# Fitting a helical minibinder around a target tryptophan

A tryptophan lay at the heart of this site on anaerobic ribonucleoside-triphosphate reductase from Eubacteriales. Its indole ring offered both a broad nonpolar face and a hydrogen bond donor to a minibinder of 76 residues. All structures and binding changes described here were predictions of a computational model, not experimental observations.

Target sequence: MGFTIPRVDTLLAPYAEKSYQKYVDEYLNICDNGDKNKADEYATKKVYRDFEQGFQSWEMAFNSVGSSRGDYPFIAISFGIGTSRWETMASEVALKTRMGGQGKEGFKRPVLFPKLTFLYDANLHGKGKKLEWLFDVAIDCSSKAMYPDFLSLTGDGYIPEMYKKYGKVVSLMG

Starting binder: ESELEEFVEENGLSKSVFEVLLKIDSVKSLMAALLAIFLRRLIRDDDEDDDPDIAARILAAMEEANNYEEEELRRQ

Here is the predicted structure of the unmutated complex.
């Protein structure tokens, strides 16, 4: 029994764009000056907060709920290769939420679910590449919190071949 | 979206759930809906592909998420 959200960064991004536009409109209705830079800043912070609250809610619920049958479901998300503004934000927030743990400062506990898989593409995350900073966050998170696991989409083998030829990320469940 | 289709197929969800998710218009509501789907799955062990209860629960979760956001705005 499992629950998987593949490429969660890409799944969430169109919805984050819709939220962003609503927050821009909200700011412009409240503030008479109509400053686009301040509207962008306000809306960006609000979207970031929405991601934080969403991932925090997932982690709280997923780690608090056990099956009455004694089975814990496999709950997994994958992310990391989305390059757009909202995709990289989602990936960053998922990682930073995991690093924050659960509970009060000084009483935090490790978070085990969802299982995090960082999708690595050397052309995006390698040294000097545009998303190296995101890979650095993932490495930091892995060192502190056991996750993410890393799945290389570049190199040799079946998984990289499917990614290279078809743009598909092969994920094994069960 | 192709990622949403993959999500629905990967998890064996119905077309009615897919259509509800397509109508969602915020990331906060989508993340709440995904949580509601997960929690429903943990509680129910039967295979009901077109369960209107799931769609209704998703809509309710979206409304709860929106109400919480309004309270946070008032506090700031």
């Amino acid at each position: 029994m499992g629950f998987t959200i593949p490429r969660v960064d890409t799944l969430l991004a169109p919805y984050a764009e819709k939220s962003y536009q609503k927050y821009v409109d909200e700011y412009l209705n409240i503030c008479d000056n109509g400053d686009k830079n301040k509207a962008d800043e306000y809306a960006t912070k609000k979207v970031y907060r929405d991601f934080e609250q969403g991932f925090q809610s997932w982690e709280m619920a997923f780690n608090s709920v056990g099956s009455s049958r004694g089975d814990y479901p496999f709950i997994a998300i994958s992310f990391g290769i989305g390059t757009s503004r909202w995709e990289t934000m989602a990936s960053e927030v998922a990682l930073k939420t995991r690093m924050g743990g659960q509970g009060k400062e000084g009483f935090k506990r490790p978070v085990l679910f969802p299982k995090l898989t960082f999708l690595y593409d050397a052309n995006l995350h390698g040294k000097g590449k545009k998303l190296e900073w995101l890979f650095d966050v993932a490495i930091d998170c892995s060192s502190k919190a056991m996750y993410p696991d890393f799945l290389s989409l570049t190199g040799d083998g079946y998984i990289p071949e499917m990614y290279k030829k078809y743009g598909k990320v092969v994920s094994l469940m069960g | 979206e192709s990622e949403l289709e993959e999500f629905v197929e990967e998890n064996g969800l119905s077309k009615s759930v897919f259509e509800v998710l397509l109508k969602i218009d915020s990331v906060k509501s989508l993340m709440a809906a995904l949580l509601a789907i997960f929690l429903r799955r943990l509680i129910r062990d039967d295979d009901e592909d077109d369960d209107p209860d799931i769609a209704a629960r998703i809509l309710a979760a979206m409304e709860e998420a929106n109400n919480y956001e309004e309270e946070e705005l008032r506090r700031q």

The binder's third helix ran across the site. Its M31, L34 and L35 surrounded that tryptophan, target W58, while its V27 sat among target L12, Y15, A16, D50 and F51. The first helix covered the target's N-terminal stretch, including F3, I5 and L11. Each design below was compared with its parent, the best design up to that point, and all swaps refer to binder residues.

## 1. F7→I, N11→Q and F38→L

With F7→I, N11→Q and F38→L, predicted affinity decreased. In helix 1, isoleucine added contact with target P6 and L11, but glutamine lost the hydrogen bond that asparagine had made to the backbone of target T4. In helix 3, the smaller L38 kept target F3 and F62 but no longer reached P73 or I75. Either loss could have contributed, and the starting design remained the parent.

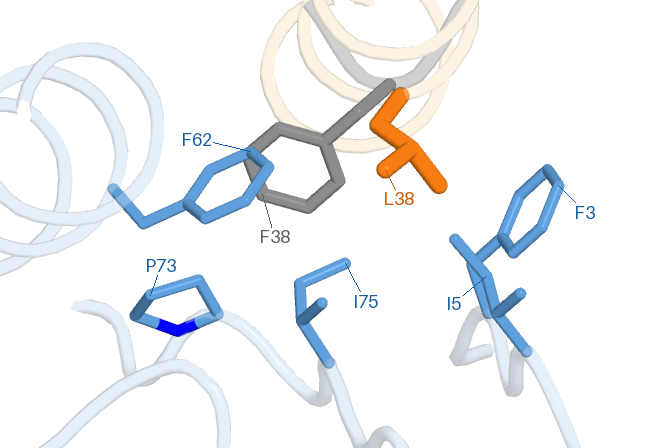
F38→L, with the old side chain in gray, the new one in orange, and target F3, I5, F62, P73 and I75 in blue. These views use one predicted model apiece and draw its polar contacts as dashes; the text goes by what most predictions agree on, which may be fewer bonds.

## 2. K28→E and L42→F

The helix 3 swaps K28→E and L42→F left predicted binding essentially unchanged. Glutamate put a negative charge beside target D50, while phenylalanine kept target V65 and P73, reached G66 and R69, and gained a backbone hydrogen bond with R69. Repulsion and added contact may have cancelled, or both may have mattered little. Neither swap was kept.

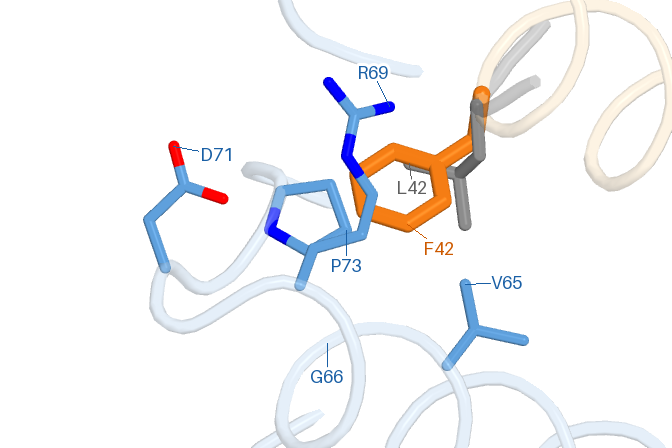
L42→F beside target V65, G66, R69 and P73.

## 3. E1→Y, E6→N and I24→V

Predicted affinity was about the same after E1→Y, E6→N and I24→V, so the parent stayed. The terminal tyrosine met target P14 as glutamate had, and the shorter N6 drew back from target P6. In the loop before helix 3, V24 retained target Y15 and added a backbone hydrogen bond with target K18.

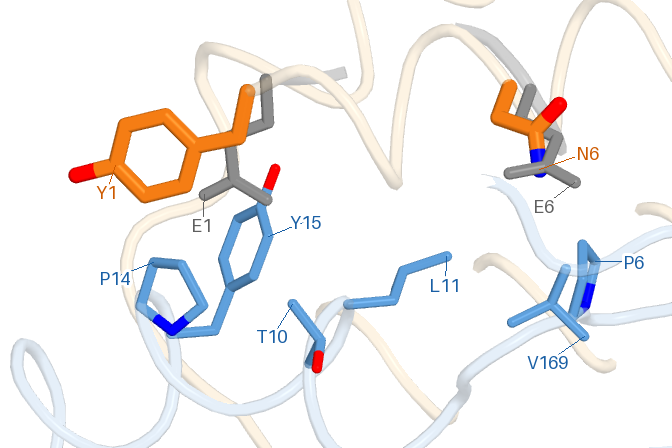
E1→Y and E6→N with target P6, T10, L11 and P14.

## 4. I24→L, K28→A and R41→F

Combining I24→L, K28→A and R41→F reduced predicted binding, and the design was dropped. L24 still lay against target Y15, and F41 settled against target F3. However, A28 only grazed target D50, and binder D25 lost its backbone hydrogen bond and close fit with target K22. The start of helix 3 may have loosened, though no single swap could be blamed.

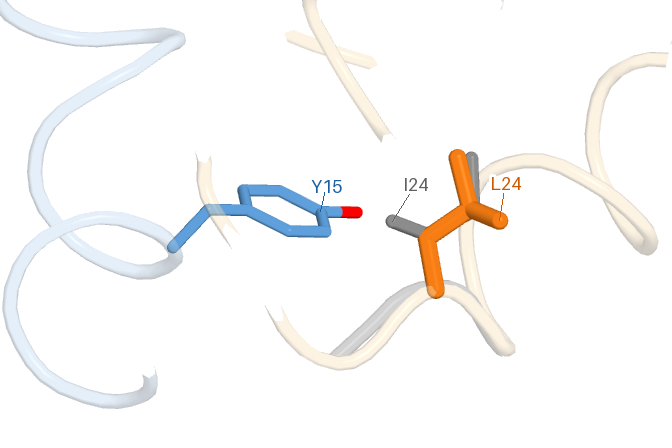
I24→L next to target Y15.

## 5. E3→A, L35→Q and L42→M

With E3→A, L35→Q and L42→M, predicted affinity increased, and this design became the parent. Q35 stayed against target W58 and A61 while forming a hydrogen bond to S57. An amide plausibly suited this border between nonpolar surface and a hydroxyl group, although its effect was not isolated. A3 gave up a salt bridge to target R7 but kept target T10 and L11, and M42 preserved leucine's contacts.

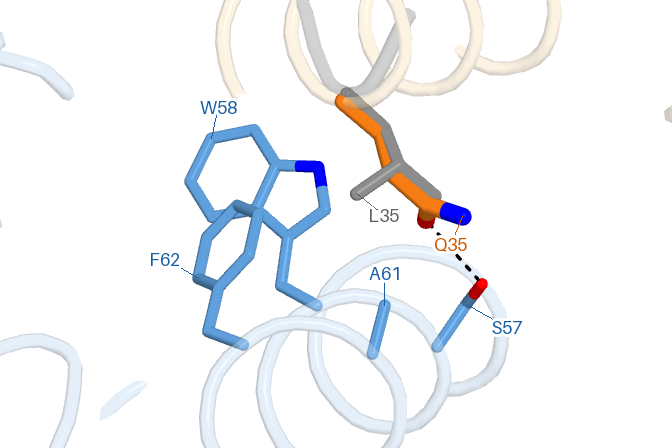
L35→Q among target S57, W58, A61 and F62.

## 6. V27→L, L30→M and I43→A

The helix 3 swaps V27→L, L30→M and I43→A improved predicted binding, and all were carried forward. L27 kept the backbone hydrogen bonds with target Y15 and S19, and its extra carbon may have better filled the space by target L12, A16 and F51. M30 stayed on target Y15 while shifting from L12 to L11. Alanine at 43 removed only a glancing contact with target R69.

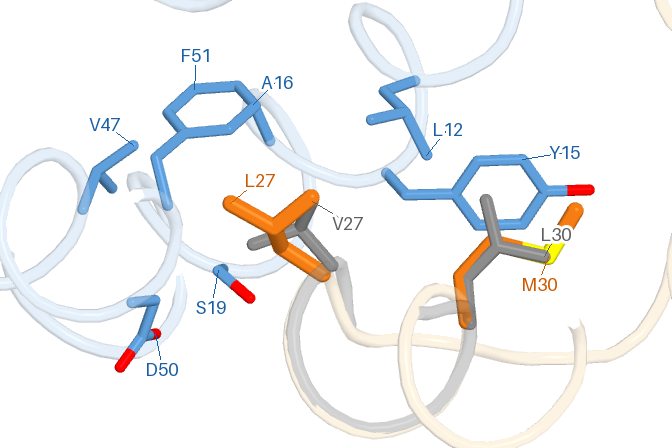
V27→L and L30→M with target L12, Y15, A16, S19, D50 and F51.

## 7. F7→L and L22→D

Predicted affinity was higher with F7→L and L22→D, which made this the new parent. The local contacts did not explain why: L7 met target F3 and I5 as phenylalanine had, and position 22 in helix 2 remained at the fringe of target Y15 and K18. Farther away, binder F38 and M42 regained contact with target P73, suggesting a subtle reseating of the binder.

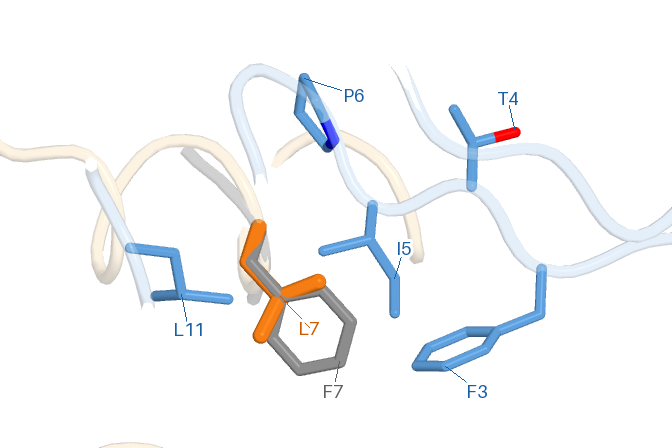
F7→L near target F3, T4, I5, P6 and L11.

## 8. D22→M and L27→F

After D22→M and L27→F, predicted affinity was far lower, and both swaps were discarded. M22 made no lasting target contact. F27 occupied leucine's pocket, but the backbone hydrogen bonds with target Y15 and S19 disappeared, as did the salt bridge from binder E6 to target R7. The ring was probably too bulky to let the helix sit as it had with valine or leucine.

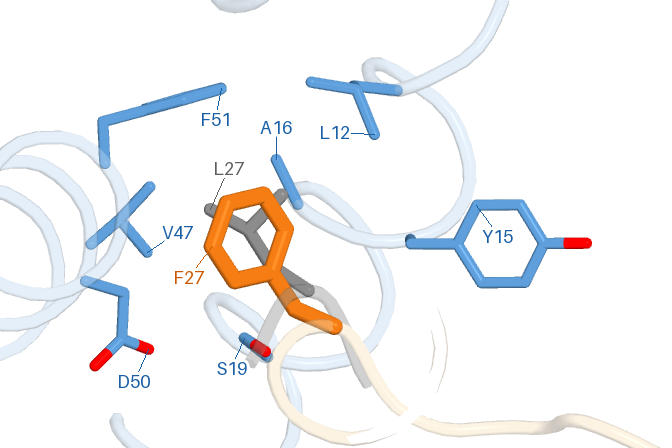
L27→F among target L12, Y15, A16, S19, D50 and F51.

## 9. I24→L and K28→R

Making I24→L and K28→R had no appreciable effect on predicted affinity, and the parent was retained. L24 reproduced isoleucine's contacts with target Y15 and K18. Arginine, like lysine, formed a salt bridge with target D50 and a hydrogen bond with Q53, so either long, positive side chain seemed to serve.

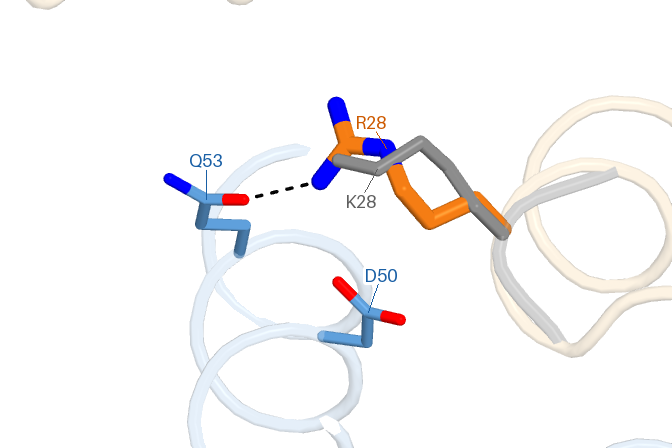
K28→R beside target D50 and Q53.

## 10. D25→G and R41→F

The pair D25→G and R41→F lowered predicted affinity and was not kept. In the loop, glycine preserved the backbone hydrogen bond with target K22 but could not form the salt bridge. F41 lay against target G2 and F3, while binder F38 moved off target P73 toward I5 and W58. As in design 4, added aromatic contact at 41 came with a poorer result, but this pair could not separate the causes.

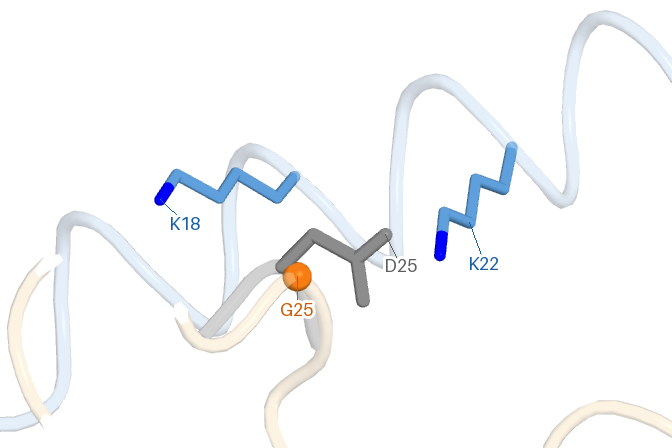
D25→G with target K18 and K22.

## 11. E10→N and D22→E

Predicted binding was effectively unchanged by E10→N and D22→E, and neither was adopted. N10, in helix 1, let go of target T4 and only brushed P6. E22 stayed as peripheral as aspartate had been. The contact between binder E10 and target T4 therefore appeared dispensable.

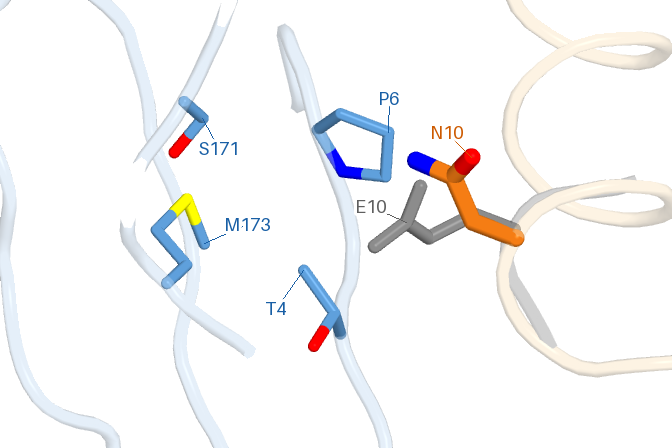
E10→N near target T4, P6, S171 and M173.

## 12. S2→T, K28→R and D45→P

Introducing S2→T, K28→R and D45→P decreased predicted affinity, leaving the parent in place. The contacts offered no clear reason. T2 hardly reached target R7, R28 bonded as it had in design 9, and P45 gained contact with target M1. Proline restricts backbone geometry and might have strained the loop after helix 3.

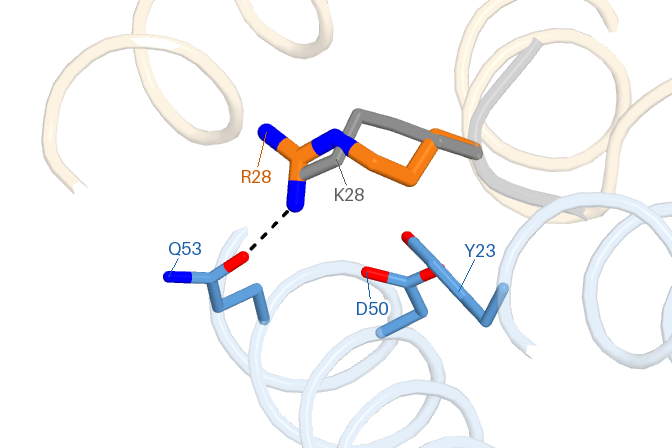
K28→R with target Y23, D50 and Q53.

## 13. L4→V, E6→I and E10→Q

The helix 1 swaps L4→V, E6→I and E10→Q reduced predicted binding and were set aside. V4 kept target L11 and added Y15, whereas I6 lost the salt bridge to target R7 and most of its contact with P6. Q10 left target T4, a loss tolerated in design 11. Position 6 was a plausible cause, although asparagine there had been tolerated in design 3, when binder E3 was available to pair with target R7.

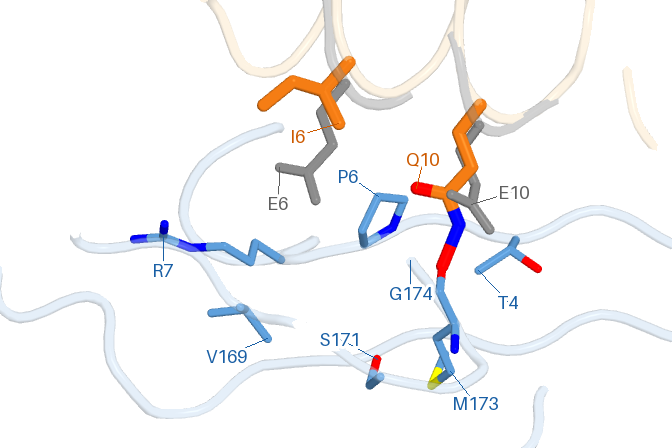
E10→Q and E6→I near target T4, P6 and R7.

## 14. E10→T, N11→F and M31→K

With E10→T, N11→F and M31→K, predicted affinity decreased sharply, and the parent stood. Lysine stayed beside target L12, F55 and W58 but lost F51, and placing a charge in such nonpolar surroundings probably carried a heavy cost in shed water. Binder F11 also forfeited the hydrogen bond to target T4, and binder T10 lost steady contact, so the damage may have been shared.

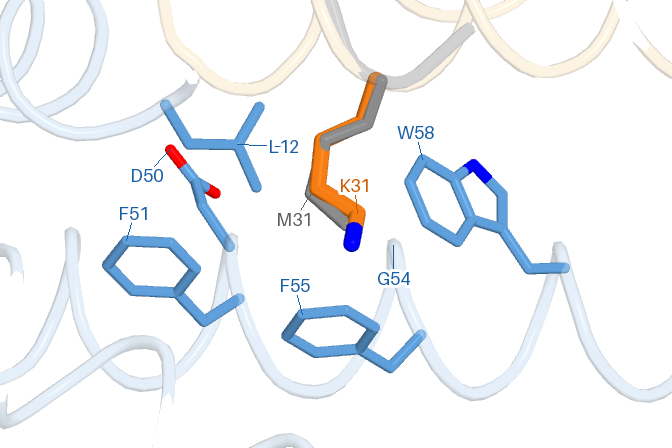
M31→K among target L12, F51, G54, F55 and W58.

## 15. D25→G, L59→R and Q76→N

Predicted affinity held about level with D25→G, L59→R and Q76→N, and none was carried forward. Positions 59, in helix 4, and 76, at the C-terminus, had no stable target contact before or after. G25 again lost the salt bridge to target K22, while binder L73 gained contact with target E26. Unless something here compensated, that bridge mattered little, which shifted suspicion in design 10 toward R41→F.

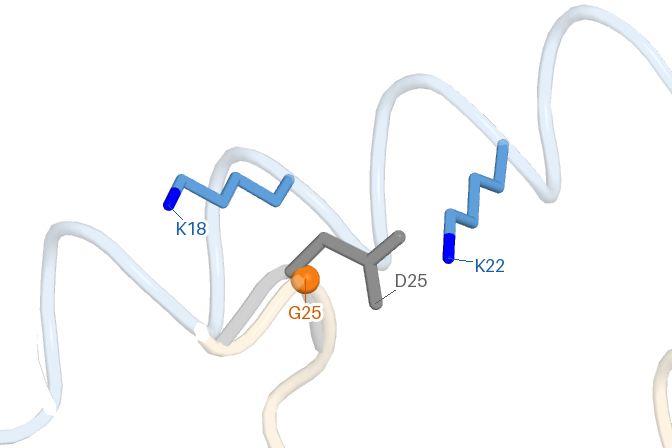
D25→G beside target K18 and K22.

## 16. L7→I, F38→L and E69→R

The combination of L7→I, F38→L and E69→R gave lower predicted affinity and was rejected. I7 traded target F3 for L11, L38 lost target P73, and binder E6 lost its bridge to target R7. A new salt bridge from binder R69 in helix 4 to target E26 apparently did not make up for this. Design 1 had also paired I7 with L38, so their effects remained entangled.

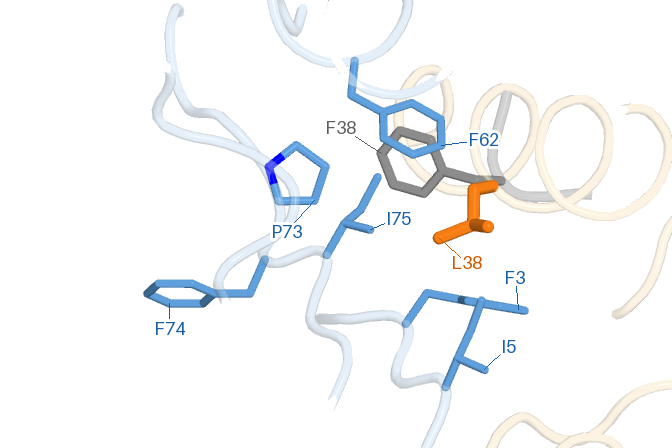
F38→L with target F3, I5, F62, P73 and I75.

## The final design and what the predictions favored

Design 7 was the best overall, with far higher predicted affinity than the start. It carried E3→A, F7→L, L22→D, V27→L, L30→M, L35→Q, L42→M and I43→A.

Final binder: ESALEELVEENGLSKSVFEVLDKIDSLKSMMAALQAIFLRRMARDDDEDDDPDIAARILAAMEEANNYEEEELRRQ

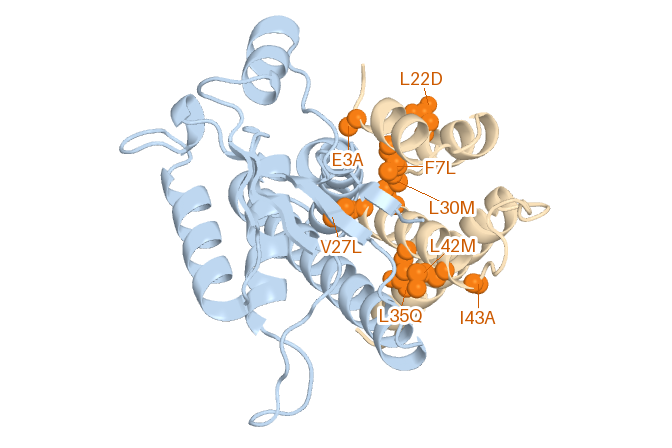
The final complex, with the target in pale blue, the binder in pale orange, and side chains that differ from the start as orange spheres.

The predictions favored a largely nonpolar face on binder helix 3, with side chains sized to the surface. That meant leucine at 27 with its backbone hydrogen bonds intact, methionine at 30 against target Y15, methionine at 31 and leucine at 34 beside target W58, and phenylalanine at 38 reaching target P73. In helix 1, leucine at 7 covered target F3 and I5.

Around that core, the favored design matched polar partners: binder Q35 with target S57, binder N11 with the backbone of target T4, binder E6 with target R7, and lysine at 28, replaceable by arginine, with target D50.

Because swaps came in groups, the cautions remained inferences. The predictions weighed most heavily against designs with an aromatic ring at 27, or with a charge at 31 alongside phenylalanine at 11. They also disfavored designs with phenylalanine at 41 or with isoleucine at 7 plus leucine at 38, even though these made new contacts.